Engineer: What is the target, and how does the starting design sit on it?

Analyst: The target is a bacterial plasmid pRiA4b ORF-3 family protein, possibly just one domain of it.

Target sequence: MKNIYQLKVVLNGVKPPIWRRILVPSDIELGSLHLVLQLVMGWTNSHLHQFISGRTFYGIKDDEFSFGLEVKDENKYTLNKLLESEKETIVYEYDFGDSWEHKIILEKILPYEKDKKLPLCIKGKRACPPEDCGGIWGYQELLNTLSDPENPEYEEMLEWLGGGFDPEAFDIAETNEQLSAYFR

Starting binder sequence: MIPPYKENSELYAKRLGREALFFAKKYKEEGEPYREKAIRYLQKLKYYSKGNKSVKEIIEFIEELLK

Predicted structure:
Amino acid sequence: MKNIYQLKVVLNGVKPPIWRRILVPSDIELGSLHLVLQLVMGWTNSHLHQFISGRTFYGIKDDEFSFGLEVKDENKYTLNKLLESEKETIVYEYDFGDSWEHKIILEKILPYEKDKKLPLCIKGKRACPPEDCGGIWGYQELLNTLSDPENPEYEEMLEWLGGGFDPEAFDIAETNEQLSAYFR
Amino acid sequence: MIPPYKENSELYAKRLGREALFFAKKYKEEGEPYREKAIRYLQKLKYYSKGNKSVKEIIEFIEELLK
């Protein structure tokens, strides 16, 4: 039975929290969910990723790249195989060096709606940290640098960011345009 | 919650190795800027694998690809 899953995605380790609330088909493949998460976070899918459910890891299965680590093929699993009841959670990690970990919470299981266009972001708060900024620790350092225009590294940081960065910004309309363009 | 692999330095080092190898192979296929990205993760791997012989072969393999 196909339903709509309402998910809350919370980036671990940042206060106040950075989060997104999204609607997806309950049977979305994990590989497609990964792409939804990239778009709602504003990242470039330039790193490895994984989903974690209990002690089981799902991602891109490639024995040549695994170094003996067991990873299930994410394209053989749908989200409703991992999340069956409201309040259940899984973890999504992007970039195994910067370790951007997200808690994904199944908030609601909603009836299927023929005319509802999915995936859809319905709420969110705060900008995600810039890609490759060095994880939670590097992000804090980036914010500290930007808070002081007299910091010797301030101008270099602005140049790296392309002119600026607003930690509080989230443009849901632009996010949904990107989701629509990619999945429709 | 902290996944078990983050509490195990060897497991974390192997995951860093996967990322470094991913970029090293992109370097061989597409060239720069992927060499620099691979080196970044290789440096992290070396830092977190200090004294760990089980990851030494991974480091040597990646270094050979980056030559």

The binder is a 67-residue minibinder with three helices. Helix 1 does most of the work. Its Glu19 hydrogen-bonds to the target's His47 and to the backbone of Leu48 and Phe96, although the target's Asp95, also negative, is close by. Binder Arg15 hydrogen-bonds to Gln50 and packs against Phe57 and Phe96, while Arg18, Leu21 and Lys25 lie along the target's 64–67 loop. From helix 2, Lys44 pairs with Asp98. Nothing here comes from the bench: the structures are computed, and each effect is judged by how favorably a structure prediction model rates the interface.

Engineer: The first trial pairs two helix 1 substitutions, Lys14 to Glu and Leu21 to Ala. What happens?

Analyst: The modelled interaction is essentially unchanged, so the starting design remains the current lead. Lys14 packs on the target's Leu69, and Glu14 only grazes Phe67. Leu21 touches Phe65 and Phe67; the smaller Ala21 keeps only Phe65. New contacts elsewhere, such as Glu19 against Phe96, may offset these losses.

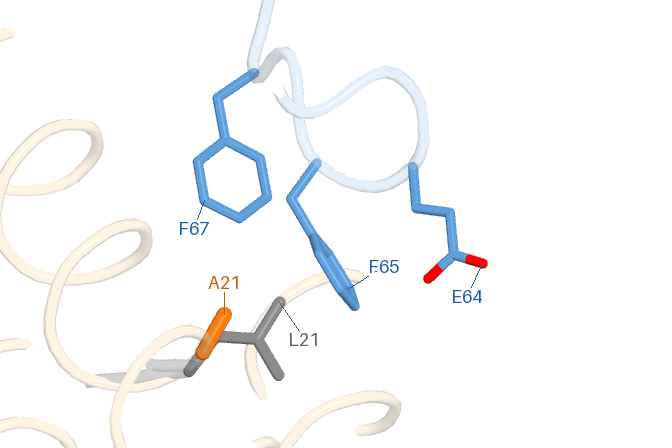
Leu21 to Ala, old side chain gray and new one orange, with the target's Glu64, Phe65 and Phe67 in blue. Each close-up shows one of several predicted models, with close polar atoms joined by dashes; the text counts only contacts that most of the models share.

Engineer: The next trial changes four helix 1 positions: Lys14 to Tyr, Arg15 to Ala, Gly17 to His and Arg18 to Asn. How does that fare?

Analyst: It is predicted to bind worse, and the lead stays put. In the lead, Arg15 holds Gln50 and Phe96, and Arg18 hydrogen-bonds to the backbone of Phe65 while packing on Phe65, Phe67 and Phe96. The model finds no reliable placement for the variant, so its new contacts can't be read. Two long side chains become short ones, which probably costs reach, but the four effects can't be separated.

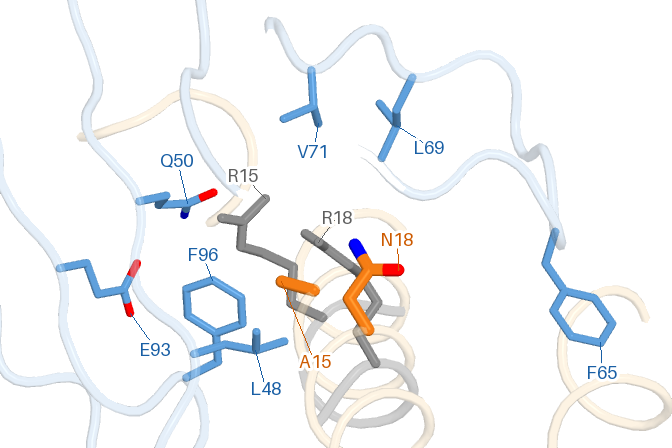
Arg18 to Asn and Arg15 to Ala, shown with target residues including Gln50, Phe65 and Phe96.

Engineer: Now a single substitution in the middle of helix 1, Glu19 to Tyr.

Analyst: The modelled interaction gets weaker, and the lead is kept. Glu19 has a dense set of contacts: hydrogen bonds to His47 and to the backbone of Leu48 and Phe96, plus packing on His47 and Leu48. With Tyr19 the pose is uncertain. A plausible reason is that a bulky, neutral ring can't replace a compact, charged group here.

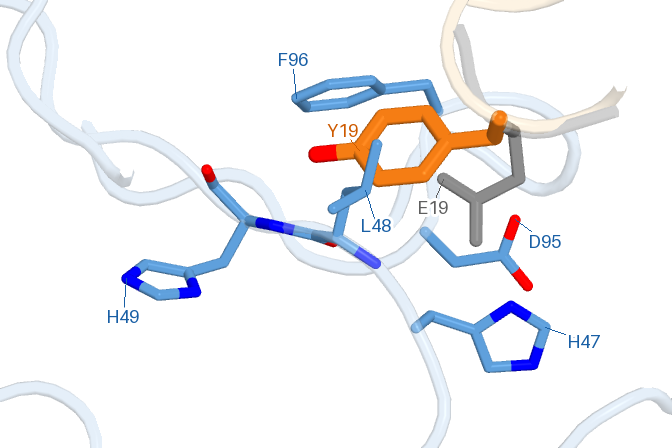
Glu19 to Tyr, the variant laid onto the earlier pose, with the target's His47, Leu48, Asp95 and Phe96.

Engineer: The next trial returns to position 15 alone: Arg15 to Tyr.

Analyst: This one is predicted to bind far better, and it becomes the current lead. Tyr15 keeps the hydrogen bond to Gln50 and the packing on Phe96. It gives up Phe57 but adds packing on Gln50 and Leu69. The likely gain is an aromatic ring that suits this mixed greasy and polar patch while still offering a hydroxyl.

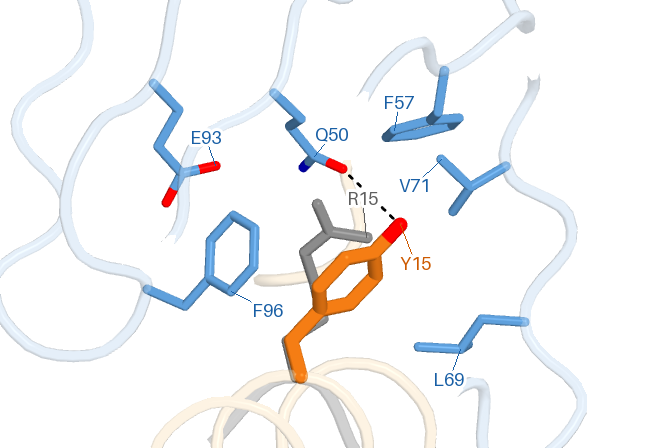
Arg15 to Tyr, with target residues including Gln50, Leu69 and Phe96.

Engineer: From that lead, four substitutions come together: Tyr5 to Lys, Glu19 to Lys, Phe22 to Lys and Phe23 to Tyr.

Analyst: The modelled interaction gets much weaker, so the lead carries on unchanged. Tyr5 contacts Phe57 and Glu93, Phe22 packs on Ser46 and Leu48, and Phe23 packs on His47. No trustworthy pose emerges for the variant. Swapping aromatic surface for charge probably hurts, though no single change can be blamed.

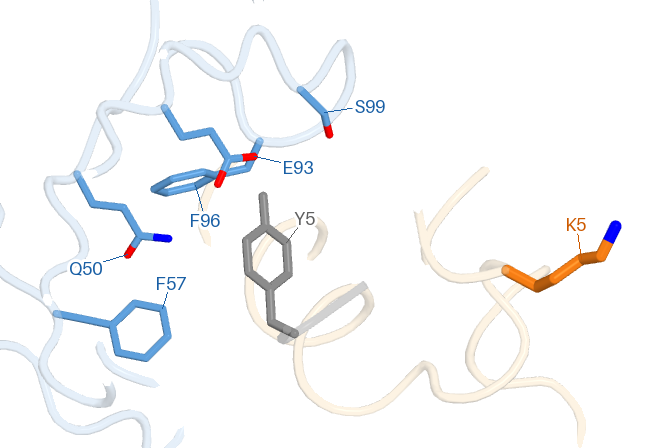
Tyr5 to Lys, the variant laid onto the earlier pose, with target residues including Phe57 and Glu93.

Engineer: Next, Glu19 to Asp on helix 1 with Lys44 to Leu on helix 2.

Analyst: It is predicted to bind far worse, and the lead holds. Asp19 keeps the negative charge but is shorter, so it may not reach the partners Glu19 has. Lys44, which in this lead hydrogen-bonds to the backbone of Gly97, becomes a side chain that can't do so. The pair's effects remain tangled, and the variant's placement is unclear.

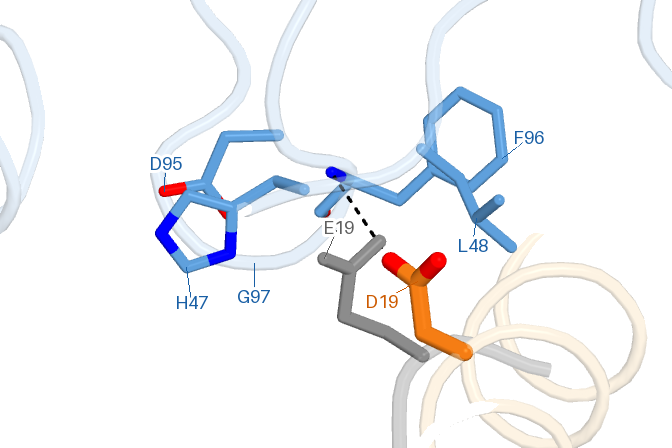
Glu19 to Asp, with target residues including His47, Leu48 and Phe96.

Engineer: What about Ile2 to Pro, in the loop before helix 1?

Analyst: There is no real change in predicted binding, and the lead is retained. Ile2 has no steady contact with the target, and Pro2 only brushes Glu101. Some polar contacts appear elsewhere, including a salt bridge from Lys44 to Asp98, without a clear benefit. The position looks peripheral.

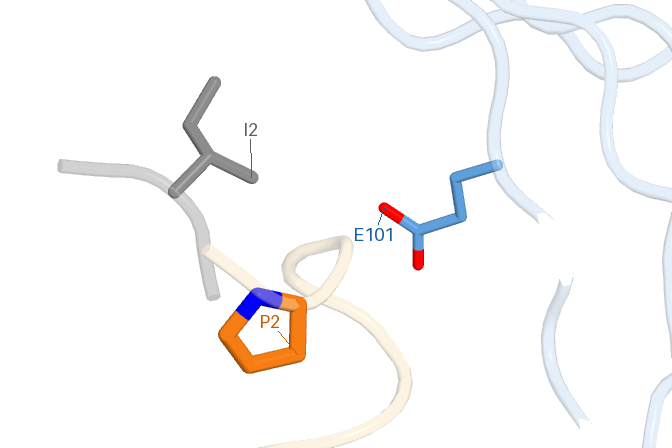
Ile2 to Pro, the old binder laid onto the new pose, with the target's Glu101.

Engineer: Glu19 again, this time alone to Arg. Asp95 is close by, so does a positive charge suit it?

Analyst: No, the modelled interaction becomes far weaker, and the lead is unchanged. Opposite charge near Asp95 evidently doesn't make up for losing Glu19's bonds to His47 and the backbone of Leu48 and Phe96. Arg19 is larger as well as oppositely charged, and the model can't place the variant with confidence.

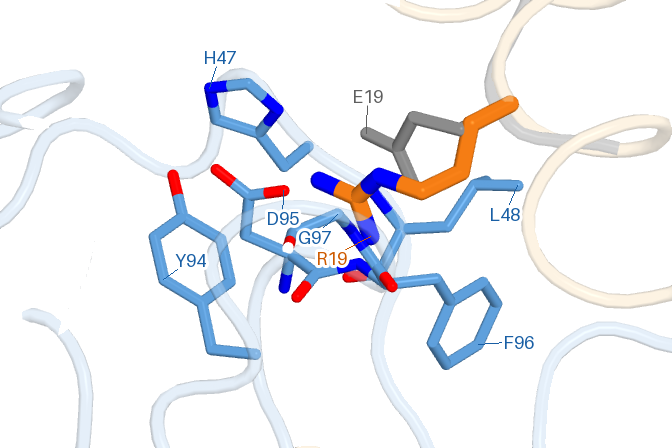
Glu19 to Arg, the variant laid onto the earlier pose, with target residues including His47, Leu48, Asp95 and Phe96.

Engineer: Then Lys14 to Met on helix 1, together with Arg40 to Lys on helix 2.

Analyst: This pair is predicted to bind worse, and the lead stands. Met14 still packs on Phe67 but drops Leu69. Arg40 forms salt bridges with Asp98 and Asp132, whereas Lys40 has no steady contact, despite carrying the same charge. Losing those bridges is a likely cause, but the trial doesn't isolate it.

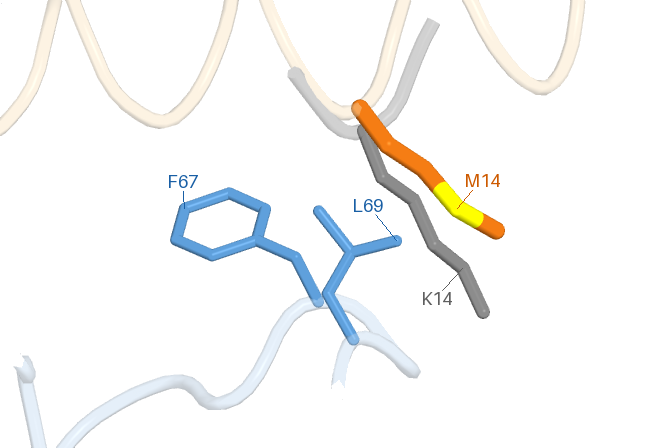
Lys14 to Met, with the target's Phe67 and Leu69.

Engineer: Now Arg18 to Glu, alone on helix 1.

Analyst: The modelled interaction gets far weaker, so the lead remains. Arg18 hydrogen-bonds to the backbone of Ile60 and packs on Phe67 and Leu69. Glu18 is shorter and reverses the charge, which probably undoes both roles, though its own pose is unresolved.

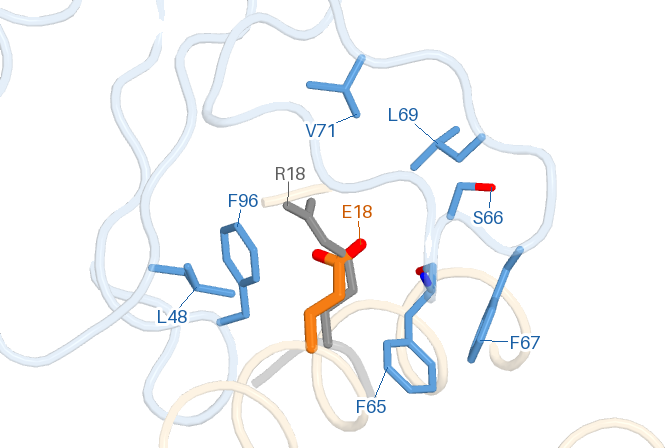
Arg18 to Glu, with target residues including Phe65, Phe67 and Leu69.

Engineer: Two helix 2 substitutions follow: Arg40 to Tyr and Lys44 to Glu.

Analyst: They are predicted to bind far worse together, and the lead is not replaced. Arg40 bridges Asp98 and Asp132, and Lys44 bonds to the backbone of Gly97. The variant removes two positive charges and adds a negative one beside an acidic patch, so repulsion is a reasonable suspect. Its pose is not dependable.

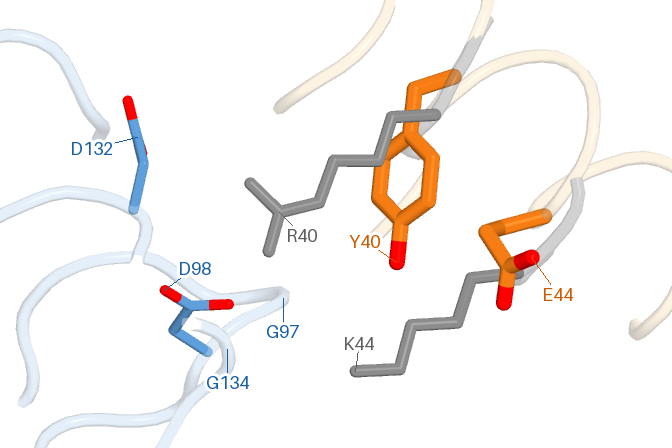
Arg40 to Tyr and Lys44 to Glu, with the target's Gly97, Asp98, Asp132 and Gly134.

Engineer: Next, Lys6 to Pro in the loop, with Leu21 to Ile on helix 1.

Analyst: The modelled interaction weakens greatly, and the lead persists. Ile21 keeps Leu21's packing on Phe65 and Phe67. Lys6 only skims Glu93 and Ser99, and Pro6 has no steady contact, yet neighboring Tyr5 loses its hydrogen bond and packing on Glu93. That points toward the loop, without proving it.

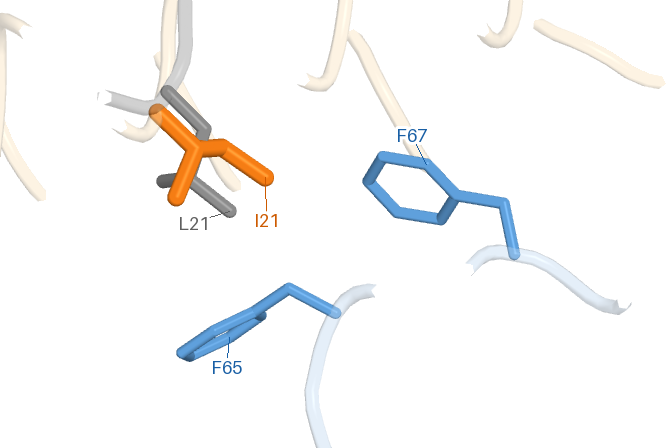
Leu21 to Ile, with the target's Phe65 and Phe67.

Engineer: Glu19 to Met now comes with Arg40 to His.

Analyst: This is predicted to bind far worse, so the lead is kept. Met19 can't supply the hydrogen bonds that Glu19 makes, and Arg40's bridges to Asp98 and Asp132 are also at stake. The variant has no clear pose, and the two effects stay mixed.

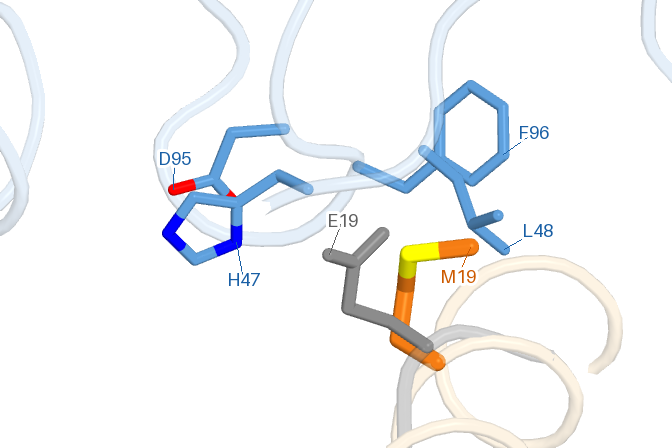
Glu19 to Met, the variant laid onto the earlier pose, with the target's His47, Leu48, Asp95 and Phe96.

Engineer: Then Pro3 to Ser in the loop and Leu21 to Tyr on helix 1.

Analyst: The modelled interaction gets far stronger, and this design becomes the current lead. Pro3 has no steady contact, while Ser3 hydrogen-bonds to Glu101 through both its backbone and its side chain. Tyr21 packs on Phe65 and Phe67, as Leu21 did. The new polar contacts may help, but the pair shares the credit.

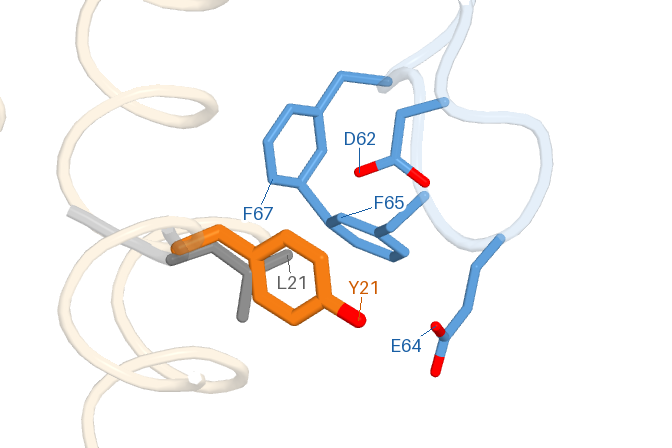
Leu21 to Tyr, with the target's Asp62, Glu64, Phe65 and Phe67.

Engineer: From there, four substitutions: Ile2 to Pro, Lys6 to Arg, Phe23 to Leu and, on helix 3, Phe61 to Lys.

Analyst: The set is predicted to bind better, and it takes over as the current lead. Lys61 keeps the packing on Phe65 and adds a salt bridge to Glu64, an opposite-charge match that may contribute. Leu23 still packs on His47. Arg6 merely grazes Ser99 and Glu101, where Lys6 had bridged Glu93 and Glu101, so not every contact improves.

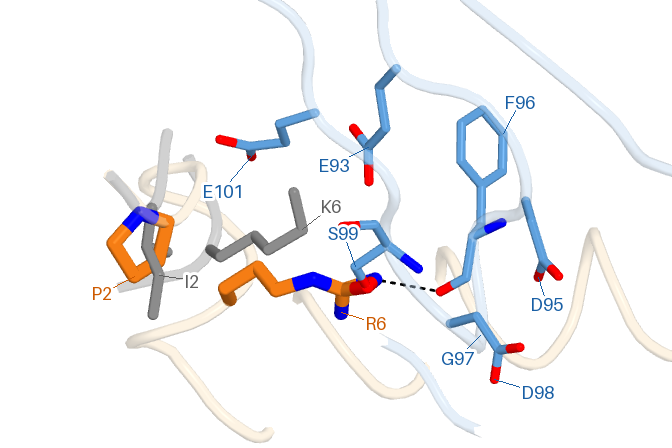
Lys6 to Arg and Ile2 to Pro, with target residues including Glu93, Ser99 and Glu101.

Engineer: Two more on helix 1: Leu16 to Tyr and Phe22 to Gln.

Analyst: The modelled interaction becomes much weaker, and the lead stays. Leu16 only skims Phe96 and Gly97, but Phe22 packs on His47 and Leu48. Gln22 is polar and lacks the ring, a probable loss there, though the bulkier Tyr16 may matter too. The pose is unsettled.

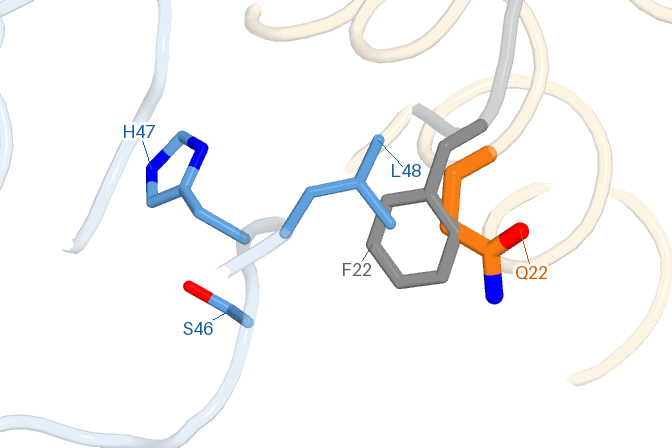
Phe22 to Gln, with the target's Ser46, His47 and Leu48.

Engineer: Next, Ser3 to Leu, Glu19 to His, Leu23 to Ile and, on helix 2, Tyr41 to Lys.

Analyst: Predicted binding is far worse, and the lead is unchanged. The whole pose shifts. His19 bonds to Glu93 and the backbone of Phe96 but loses His47 and Leu48; Lys41 loses Tyr41's contacts with Asp95 and Asp98. Tyr15 also lets go of Gln50. With so much moving, no single cause stands out.

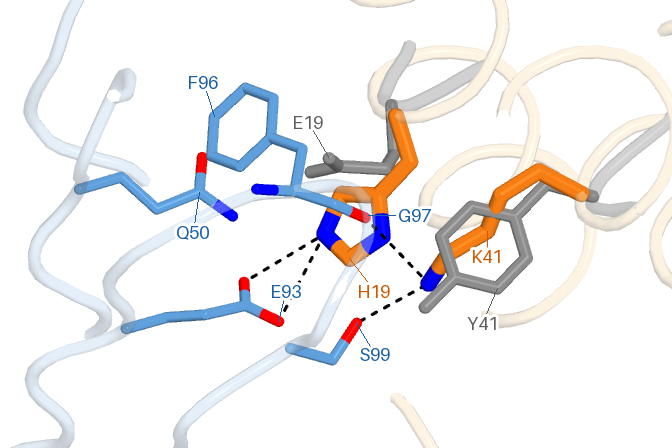
Glu19 to His and Tyr41 to Lys, the old binder laid onto the new pose, with the target's Gln50, Glu93, Phe96, Gly97 and Ser99.

Engineer: And Tyr15 to Thr with Glu19 to Leu?

Analyst: The pair is predicted to bind far worse, so the lead survives. Thr15 is too small to cover what Tyr15 does on Gln50, Leu69 and Phe96, and Leu19 can't hydrogen-bond through its side chain. Either loss could matter, and the model offers no firm pose.

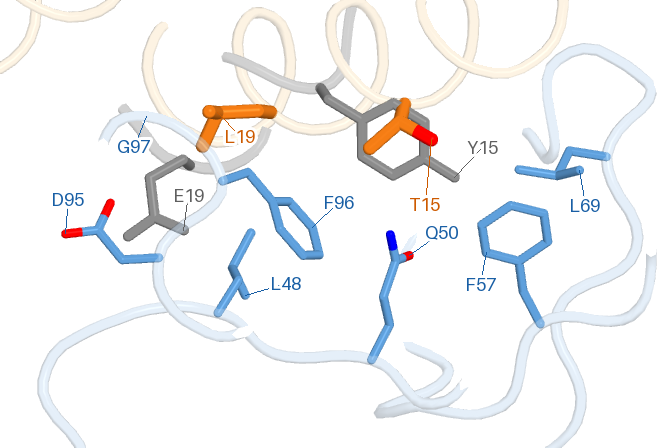
Glu19 to Leu and Tyr15 to Thr, with target residues including Gln50, Leu69, Asp95 and Phe96.

Engineer: So which design finishes on top?

Analyst: The lead carrying Pro2, Ser3, Arg6, Tyr15, Tyr21, Leu23 and Lys61 does, and it is predicted to bind far better than the start.

Final binder sequence: MPSPYRENSELYAKYLGREAYFLAKKYKEEGEPYREKAIRYLQKLKYYSKGNKSVKEIIEKIEELLK

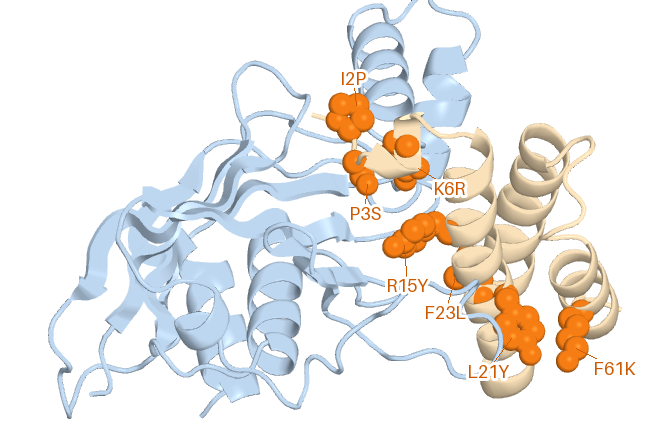
The whole final complex, target pale blue and binder pale orange, with side chains that differ from the start as orange spheres.

Engineer: What does this target want from a binder?

Analyst: The predictions favor glutamate at binder position 19, facing His47, Leu48 and Phe96. Tyr and Arg each lose there alone, and Asp, Lys, Met, His and Leu lose in combinations. Position 15 favors a tyrosine against Gln50, Leu69 and Phe96; the small Ala and Thr appear only in losing sets.

Position 18 favors arginine by the Phe67 loop, and a negative charge there should be avoided. Position 22 seems to want an aromatic on His47 and Leu48, since Lys and Gln appear only in weaker groups. On helix 2, Arg40 and Lys44 suit the acidic stretch around Asp98 and Asp132, and Tyr41 adds contacts to Asp95 and Asp98; the evidence for all three comes from combined changes.

Tyr21 and Lys61 look useful near Glu64 and Phe65, and Ser3 near Glu101, but each arrived with company. Position 2 tolerates change, and 14 may as well. Above all, the predictions advise against disturbing Glu19 to relieve its closeness to Asp95: its other contacts appear to be worth more.